# Side-chain edits in a nanobody designed against ribosomal protein uS15

The target is bacterial small ribosomal subunit protein uS15.

Target sequence: MLTKRKKQNEIQKGQRHDTDTGSPEVQVAVLTRRIEELSAHLDKNRKDKHSRRGLLGLVADRRKHLKYLETTNKRQYSTLIKKLGLKK

Starting nanobody, numbered sequentially along the chain: EVQLQASGGGLVQAGGSLRLSCAASGRTFDILHIAWFRQAPGKEREFVTAIRIISGRTSYTDSVKGRFTISRDNAKNTVYLEMNSLKPEDTAVYYCATADPADPIINKGSDGYAYWGQGTQVTVSS

Predicted complex (target, then binder):
């Protein structure tokens, strides 16, 4: 019985891009959560230049993965946009 | 590359309601939040409200809390501002704006915003 394998799959959904081996959909989901968390931090800590630079990198990475998915699998791209509340 | 279009302004009596729209086009993935500002005659632009596109989290200036509601329809790339219980003091040109994606913090000052829509006039008569 391999319940640990299922738990590891859910944990990997939360991993950052550089350590993830998952699909573009997983990478976009992880980046989206990170962007939300970091943006909320920066709303209250506007002078944190390190976090600001980090946020820019996360936004750029997510855009790259979305662009890749848009060009290679339009159906999955549309599904993901809807799922993330970005629609269209 | 981001373009914003504000619309829905008009003339309304005090106590009335209006709904403004801010339609986004171009690189809409670069839009992380939309803010509304207003400028009354002889005054500087002032922050009214903002919404984070991904989370839906909102922020309001005190004078509009409970009367104005910001919302988003991501399928249409459009943000709405429902204005209820309008007062003559709400008379202004209303603008929607978004920050440079390199600095996507919600800023209460207009200096924090790189992309602006054309304004739409709201006039509230007494």
């Amino acid at each position: 019985m391999l319940t640990k394998r299922k738990k590891q799959n859910e944990i990997q959904k939360g991993q950052r891009h550089d350590t993830d081996t998952g699909s573009p959909e997983v990478q976009v989901a992880v980046l989206t959560r990170r962007i939300e968390e970091l943006s909320a931090h920066l709303d209250k800590n506007r002078k944190d230049k390190h976090s600001r630079r980090g946020l820019l990198g996360l936004v750029a990475d997510r855009r790259k993965h979305l662009k890749y998915l848009e060009t290679t699998n339009k159906r999955q791209y549309s599904t993901l946009i809807k799922k993330l509340g970005l629609k269209k | 590359e981001v373009q914003l279009q504000a619309s829905g302004g008009g003339l309304v009596q005090a106590g009335g309601s209006l709904r403004l729209s801010c339609a986004a086009s171009g690189r809409t993935f670069d839009i992380l939040h939309i803010a509304w500002f207003r400028q009354a005659p002889g005054k500087e632009r002032e922050f009214v409200t903002a919404i984070r596109i991904i989370s839906g989290r909102t922020s309001y200036t005190d004078s509009v809390k409970g009367r104005f509601t910001i919302s988003r329809d991501n399928a249409k790339n459009t943000v709405y501002l429902e204005m209820n219980s309008l007062k003559p003091e709400d008379t202004a040109v209303y603008y929607c704006a978004t920050a440079d994606p390199a600095d996507p913090i919600i800023n209460k000052g207009s200096d924090g915003y790189a992309y602006w829509g054309q304004g739409t006039q709201v006039t509230v008569s007494s």

All structures and effects on binding are computed predictions, not measurements.

## The three binding loops

Trial 1 combines p.Phe29Gln in CDR1 with p.Ile105Leu in CDR3. What this variant does to predicted binding, relative to the starting baseline, is essentially nothing. Binder Phe29 lies against target Leu66, Tyr77, Ile81 and Leu86; glutamine keeps Leu66 and hydrogen-bonds to Tyr77 and, through the backbone, to target Arg62. Binder residue 105 retains target Leu42 but trades Asp43 and Arg46 for Arg52 and Leu55. Neither edit is kept.

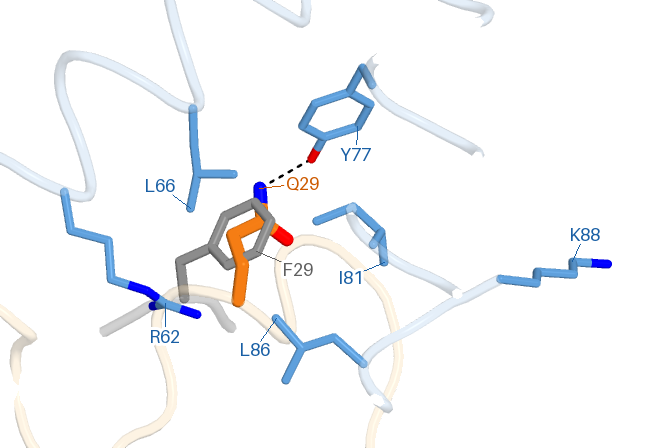
The p.Phe29Gln site, with the old side chain gray, the new one orange, and target residues including Leu66, Tyr77 and Ile81 blue. Here and below, any dashes link polar atoms that lie close in one sampled model; the text goes by what most predictions agree on, which may be fewer bonds.

Trial 2 makes p.Ser55Arg in CDR2. This form is predicted to grip the target about as tightly as the baseline. The serine only grazes target Glu36, and although arginine could complement that charge, its placement is too uncertain to support a salt bridge. Serine stays.

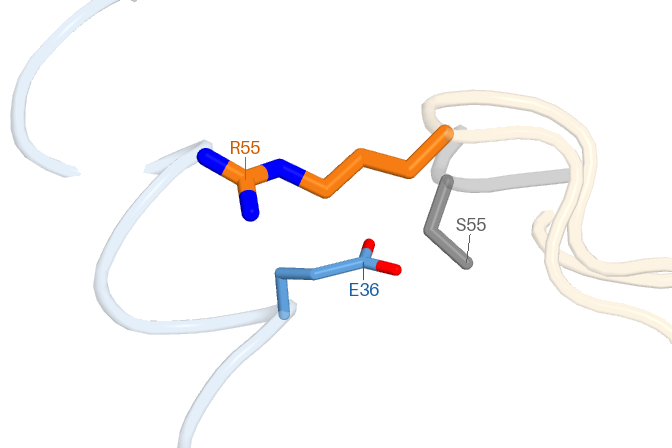
The p.Ser55Arg site beside target Glu36.

Trial 3 pairs p.Phe29Trp with p.Ser55Leu. Binding is expected to be on par with the baseline's. Tryptophan covers much the same hydrophobic patch as phenylalanine, losing target Leu86 but adding a backbone hydrogen bond to Arg62. Binder Leu55 rests on target Glu36 and makes a backbone hydrogen bond to Lys88. The added bulk brings no evident benefit, and both edits are dropped.

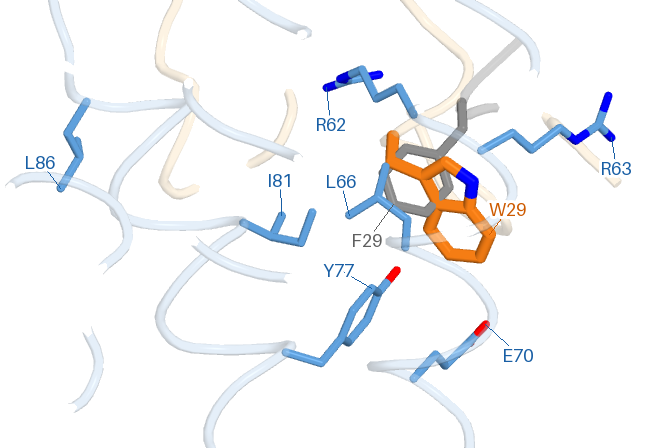
The p.Phe29Trp site with target Arg62, Leu66, Tyr77 and Ile81.

## CDR1 near target Arg62 and Arg63

Trial 4 makes p.Leu32Tyr, and the binder ends up binding better in the prediction. Leucine scarcely reaches target Val59 and Arg62, whereas tyrosine sits against target Ile35 and hydrogen-bonds to Arg62. A longer ring with a polar tip probably suits this mixed surface, even though binder Phe29 loses contact with target Tyr77 and Leu86. The variant becomes the baseline.

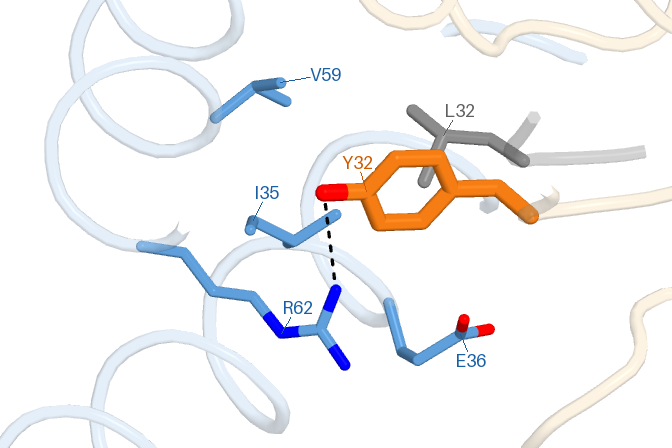
The p.Leu32Tyr site with target Ile35, Glu36, Val59 and Arg62.

Trial 5 concerns p.Asp30Tyr, with which modelled binding is much like the baseline's. A salt bridge to target Arg63 gives way to packing against the same residue, so one contact may compensate for the other. Elsewhere, binder Ile105 gains target Leu55 while binder Ile54 loses target Thr32. The edit is not retained.

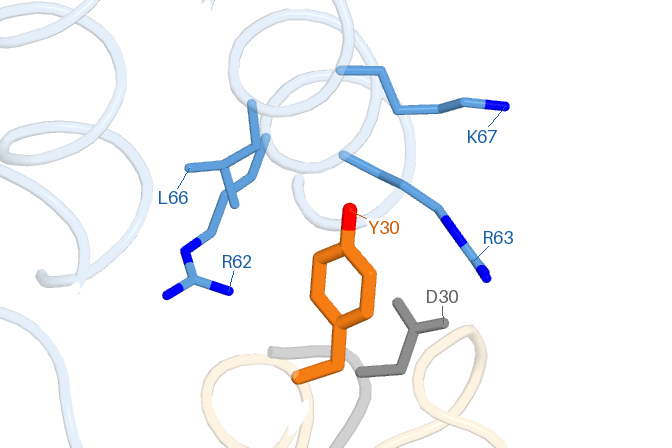
The p.Asp30Tyr site with target Arg62, Arg63, Leu66 and Lys67.

## Around target Ser39 and Tyr77

Trial 6 introduces p.Arg52Asn in CDR2, which is predicted to lower binding sharply. Binder Arg52 lies along target Glu36 and Ser39 and forms a salt bridge with Asp43. Asparagine cannot be placed reliably, and may be too short to span this acidic surface. Arginine stays.

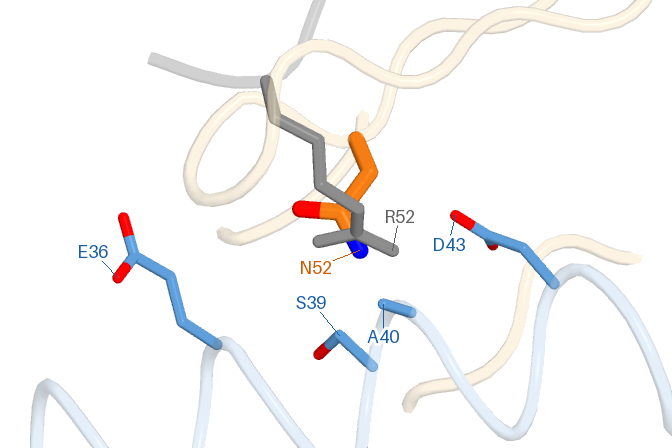
The binder's p.Arg52Asn site with target Glu36, Ser39, Ala40 and Asp43.

Trial 7 combines p.Phe29Glu and p.Ile105Leu. Their effect on predicted binding is to improve it. Binder Glu29 keeps the backbone hydrogen bond to target Arg62 and exchanges packing on Leu66 for Ile81 and a hydrogen bond to Tyr77. Binder Leu105 keeps target Leu42, leaves Arg46, and adds target Ser39, Arg52 and Leu55. These gains apparently outweigh the loss of contacts from binder Arg52 and Ile106 to target Asp43. Both edits are carried forward, though neither can be credited alone.

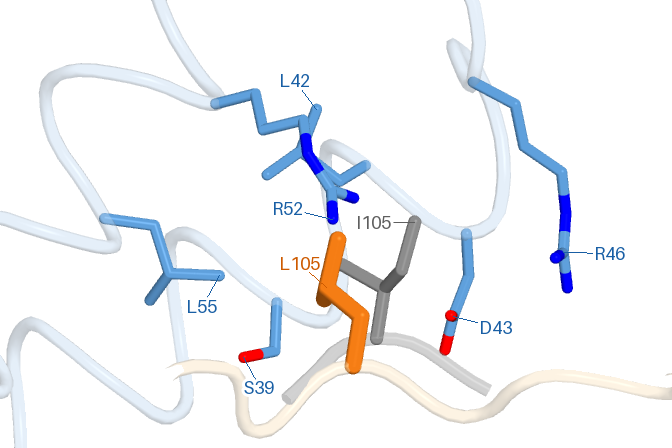
The p.Ile105Leu site with target Ser39, Leu42, Arg52 and Leu55.

## CDR1 and CDR3 side chains

Trial 8 makes p.Ile31Tyr in CDR1. This form is computed to hold the target about as tightly as the baseline. Neither side chain makes a lasting target contact, which probably explains the indifference, although binder Glu29 now approaches the like-charged target Glu70. The baseline is unchanged.

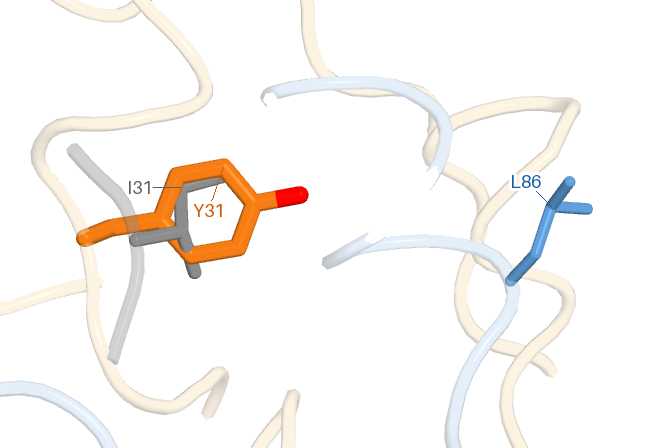
The p.Ile31Tyr site with target Leu86.

Trial 9 pairs p.Asp30Leu with p.Asp103Glu. Binding is expected to be stronger than the baseline's. Binder Asp30 by now only brushes target Arg63, whereas leucine packs against it, plausibly along the arginine's aliphatic stem. In CDR3, Glu103 preserves the salt bridge to target Arg52 with one more methylene of reach. The two contributions cannot be separated, and both edits enter the baseline.

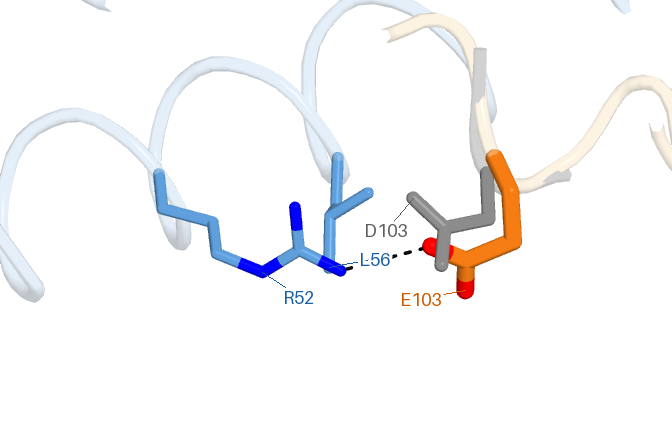
The p.Asp103Glu site with target Arg52 and Leu56.

Trial 10 makes p.Ile106Tyr in CDR3, and the binder ends up with far worse predicted binding. A backbone hydrogen bond to target Arg46 is replaced by packing on Asp43. Binder Arg52 also switches from target Glu36 and Ser39 to Asp43, and binder Arg57 loses target Ala40. The larger ring seems to disturb the neighbouring CDR2 contacts, and it is discarded.

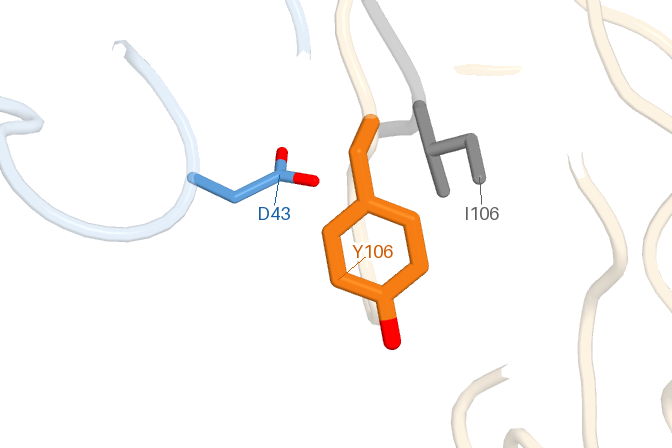
The p.Ile106Tyr site beside target Asp43.

Trial 11 concerns p.Ser55Tyr with p.Pro104Trp, a variant modelled to bind much more loosely. In the baseline, binder Ser55 hydrogen-bonds to target Glu36, and binder Pro104 nestles against target Leu55 and Val59. Neither replacement has a well-defined position. Crowding or loss of proline's loop constraint could be responsible, but neither edit is isolated. Both are dropped.

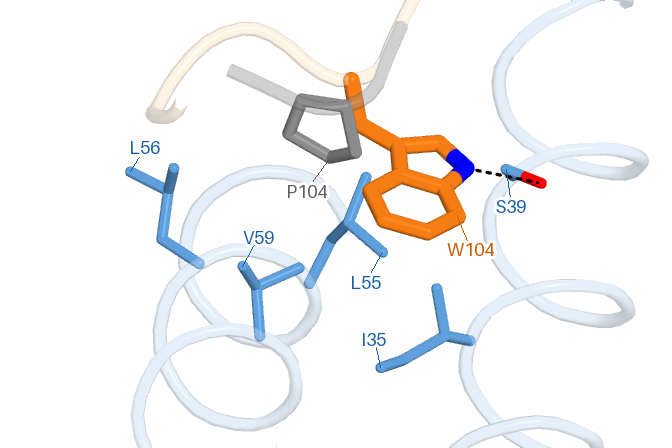
The p.Pro104Trp site with target Ile35, Leu55, Leu56 and Val59.

## The helical face bearing target Ile35 and Leu42

Trial 12 introduces p.Tyr32Asp, which is predicted to lower binding greatly. Binder Tyr32 packs against target Ile35, Val59 and Arg62 and hydrogen-bonds to the last. Aspartate has no dependable placement, suggesting that a charge complementary to the arginine cannot replace the ring's reach and nonpolar surface. Tyrosine stays.

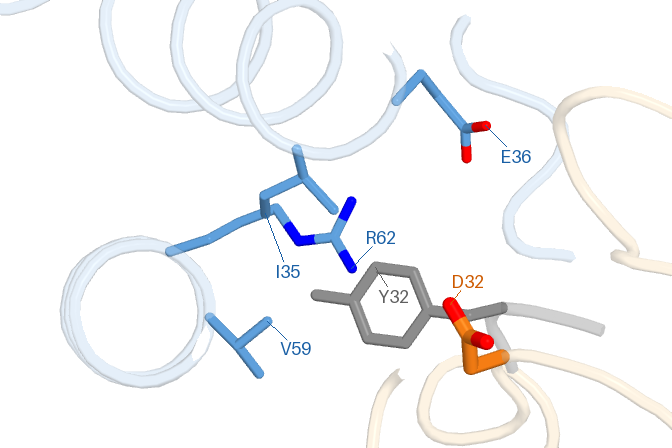
The p.Tyr32Asp site with target Ile35, Glu36, Val59 and Arg62.

Trial 13 makes p.Leu105Ser. What this does to predicted binding is reduce it substantially. Leucine fits against target Ser39, Leu42 and Leu55, which the small, polar serine merely skims. Binder Arg27 also loses its salt bridge to target Glu70, and binder Tyr32 leaves target Val59. New contacts elsewhere apparently cannot make up for the lost hydrophobic packing, and leucine is retained.

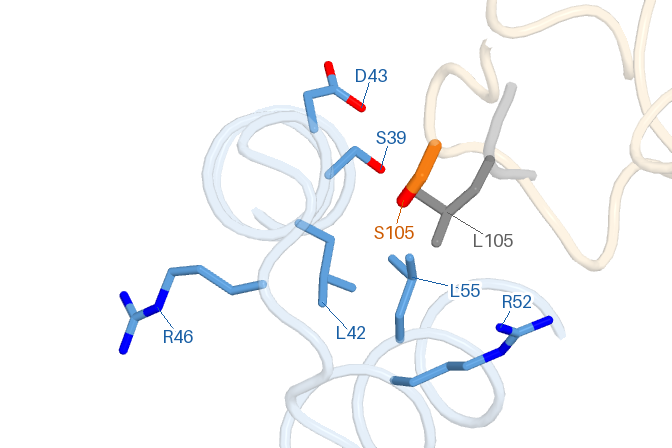
The p.Leu105Ser site with target Ser39, Leu42, Asp43 and Leu55.

Trial 14 makes p.Ile54Tyr in CDR2. This form is predicted to grip the target more tightly. Tyrosine keeps isoleucine's contacts with target Thr32, Glu36 and Leu84, and adds packing and a hydrogen bond to Arg62. Nearby, binder Ser55 settles against target Glu36, while binder Ile53 leaves target Leu86. The gain probably comes from reaching a polar partner while preserving the existing packing at this position. The variant becomes the baseline.

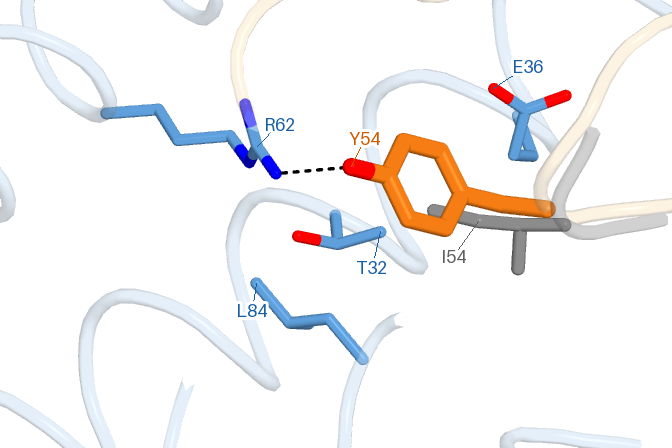
The p.Ile54Tyr site with target Thr32, Glu36, Arg62 and Leu84.

Trial 15 makes p.Tyr32Val, for which binding is expected to be far weaker than the baseline's. Valine's position is unresolved, leaving no clear substitute for the ring's contacts with target Ile35, Val59 and Arg62. Together with leucine and aspartate, it suggests that neither hydrophobicity nor polarity alone matches tyrosine here. The edit is discarded.

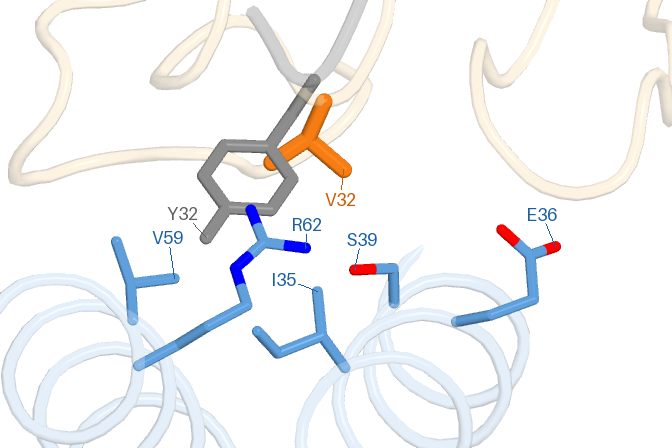
The p.Tyr32Val site with target Ile35, Ser39, Val59 and Arg62.

## The acidic patch at target Glu36 and Asp43

Trial 16 makes p.Arg52Tyr, and the binder ends up binding about as well as before in the prediction. Binder Arg52 now forms a salt bridge with target Glu36 and a hydrogen bond with Ser39. Tyrosine instead lies against target Ser39 and Asp43 and hydrogen-bonds to the latter. Positive charge therefore seems dispensable when other contacts replace it. The baseline keeps arginine.

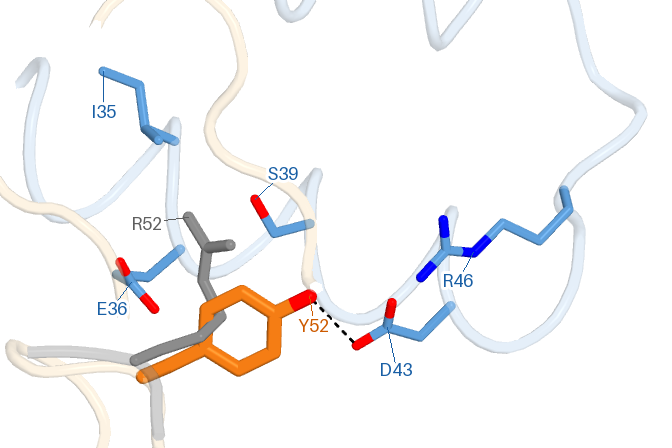
The binder's p.Arg52Tyr site with target Glu36, Ser39 and Asp43.

Trial 17 concerns p.Leu30Val with p.Arg52Lys, a variant modelled to bind far more loosely. The shorter valine loses leucine's contact with target Arg63. Lysine keeps the hydrogen bond to target Ser39 but moves the salt bridge from Glu36 to Asp43. Either change, or both, could account for the loss, and neither is kept.

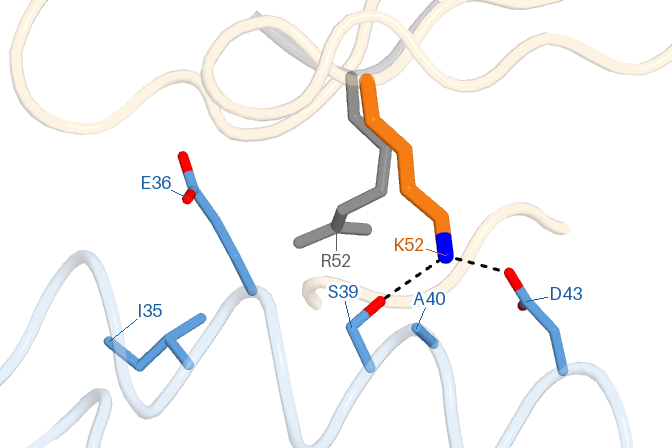
The binder's p.Arg52Lys site with target Glu36, Ser39, Ala40 and Asp43.

## The whole interface

The best design is that of trial 14, carrying p.Phe29Glu, p.Asp30Leu, p.Leu32Tyr, p.Ile54Tyr, p.Asp103Glu and p.Ile105Leu. Its interface is confidently modelled, and its predicted binding is far better than the starting nanobody's.

Final nanobody: EVQLQASGGGLVQAGGSLRLSCAASGRTELIYHIAWFRQAPGKEREFVTAIRIYSGRTSYTDSVKGRFTISRDNAKNTVYLEMNSLKPEDTAVYYCATADPAEPLINKGSDGYAYWGQGTQVTVSS

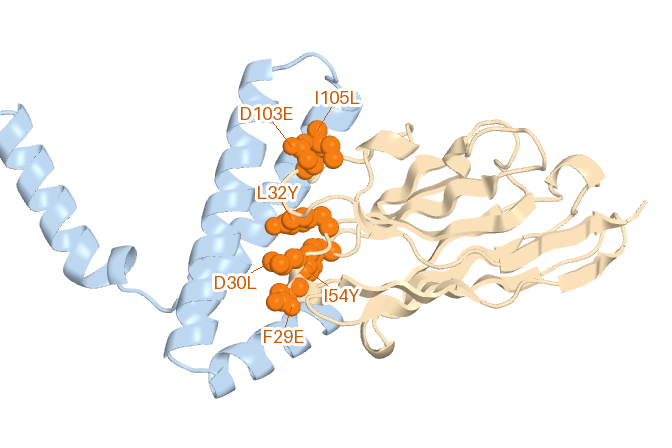
The final complex, with the target pale blue, the binder pale orange, and side chains that differ from the start as orange spheres.

The predictions favor tyrosines at binder positions 32 and 54, where each packs against the target's helices and hydrogen-bonds to its Arg62. These are the only gains traced to single edits. They also favor a substantial hydrophobic side chain, such as leucine, at binder position 105, against target Leu42 and Leu55. Binder position 52 accepts arginine or tyrosine along the acidic patch. With support only from paired edits, binder Glu29 suits target Tyr77, binder Leu30 suits target Arg63, and binder Glu103 is accommodated, although its salt bridge is not among the final interface's contacts.

The predictions disfavor short side chains at binder position 32, asparagine at 52, serine at 105 and tyrosine at 106, as well as the binder combinations Tyr55 with Trp104 and Val30 with Lys52. Extra bulk at binder positions 29, 31 and 55 shows no predicted benefit.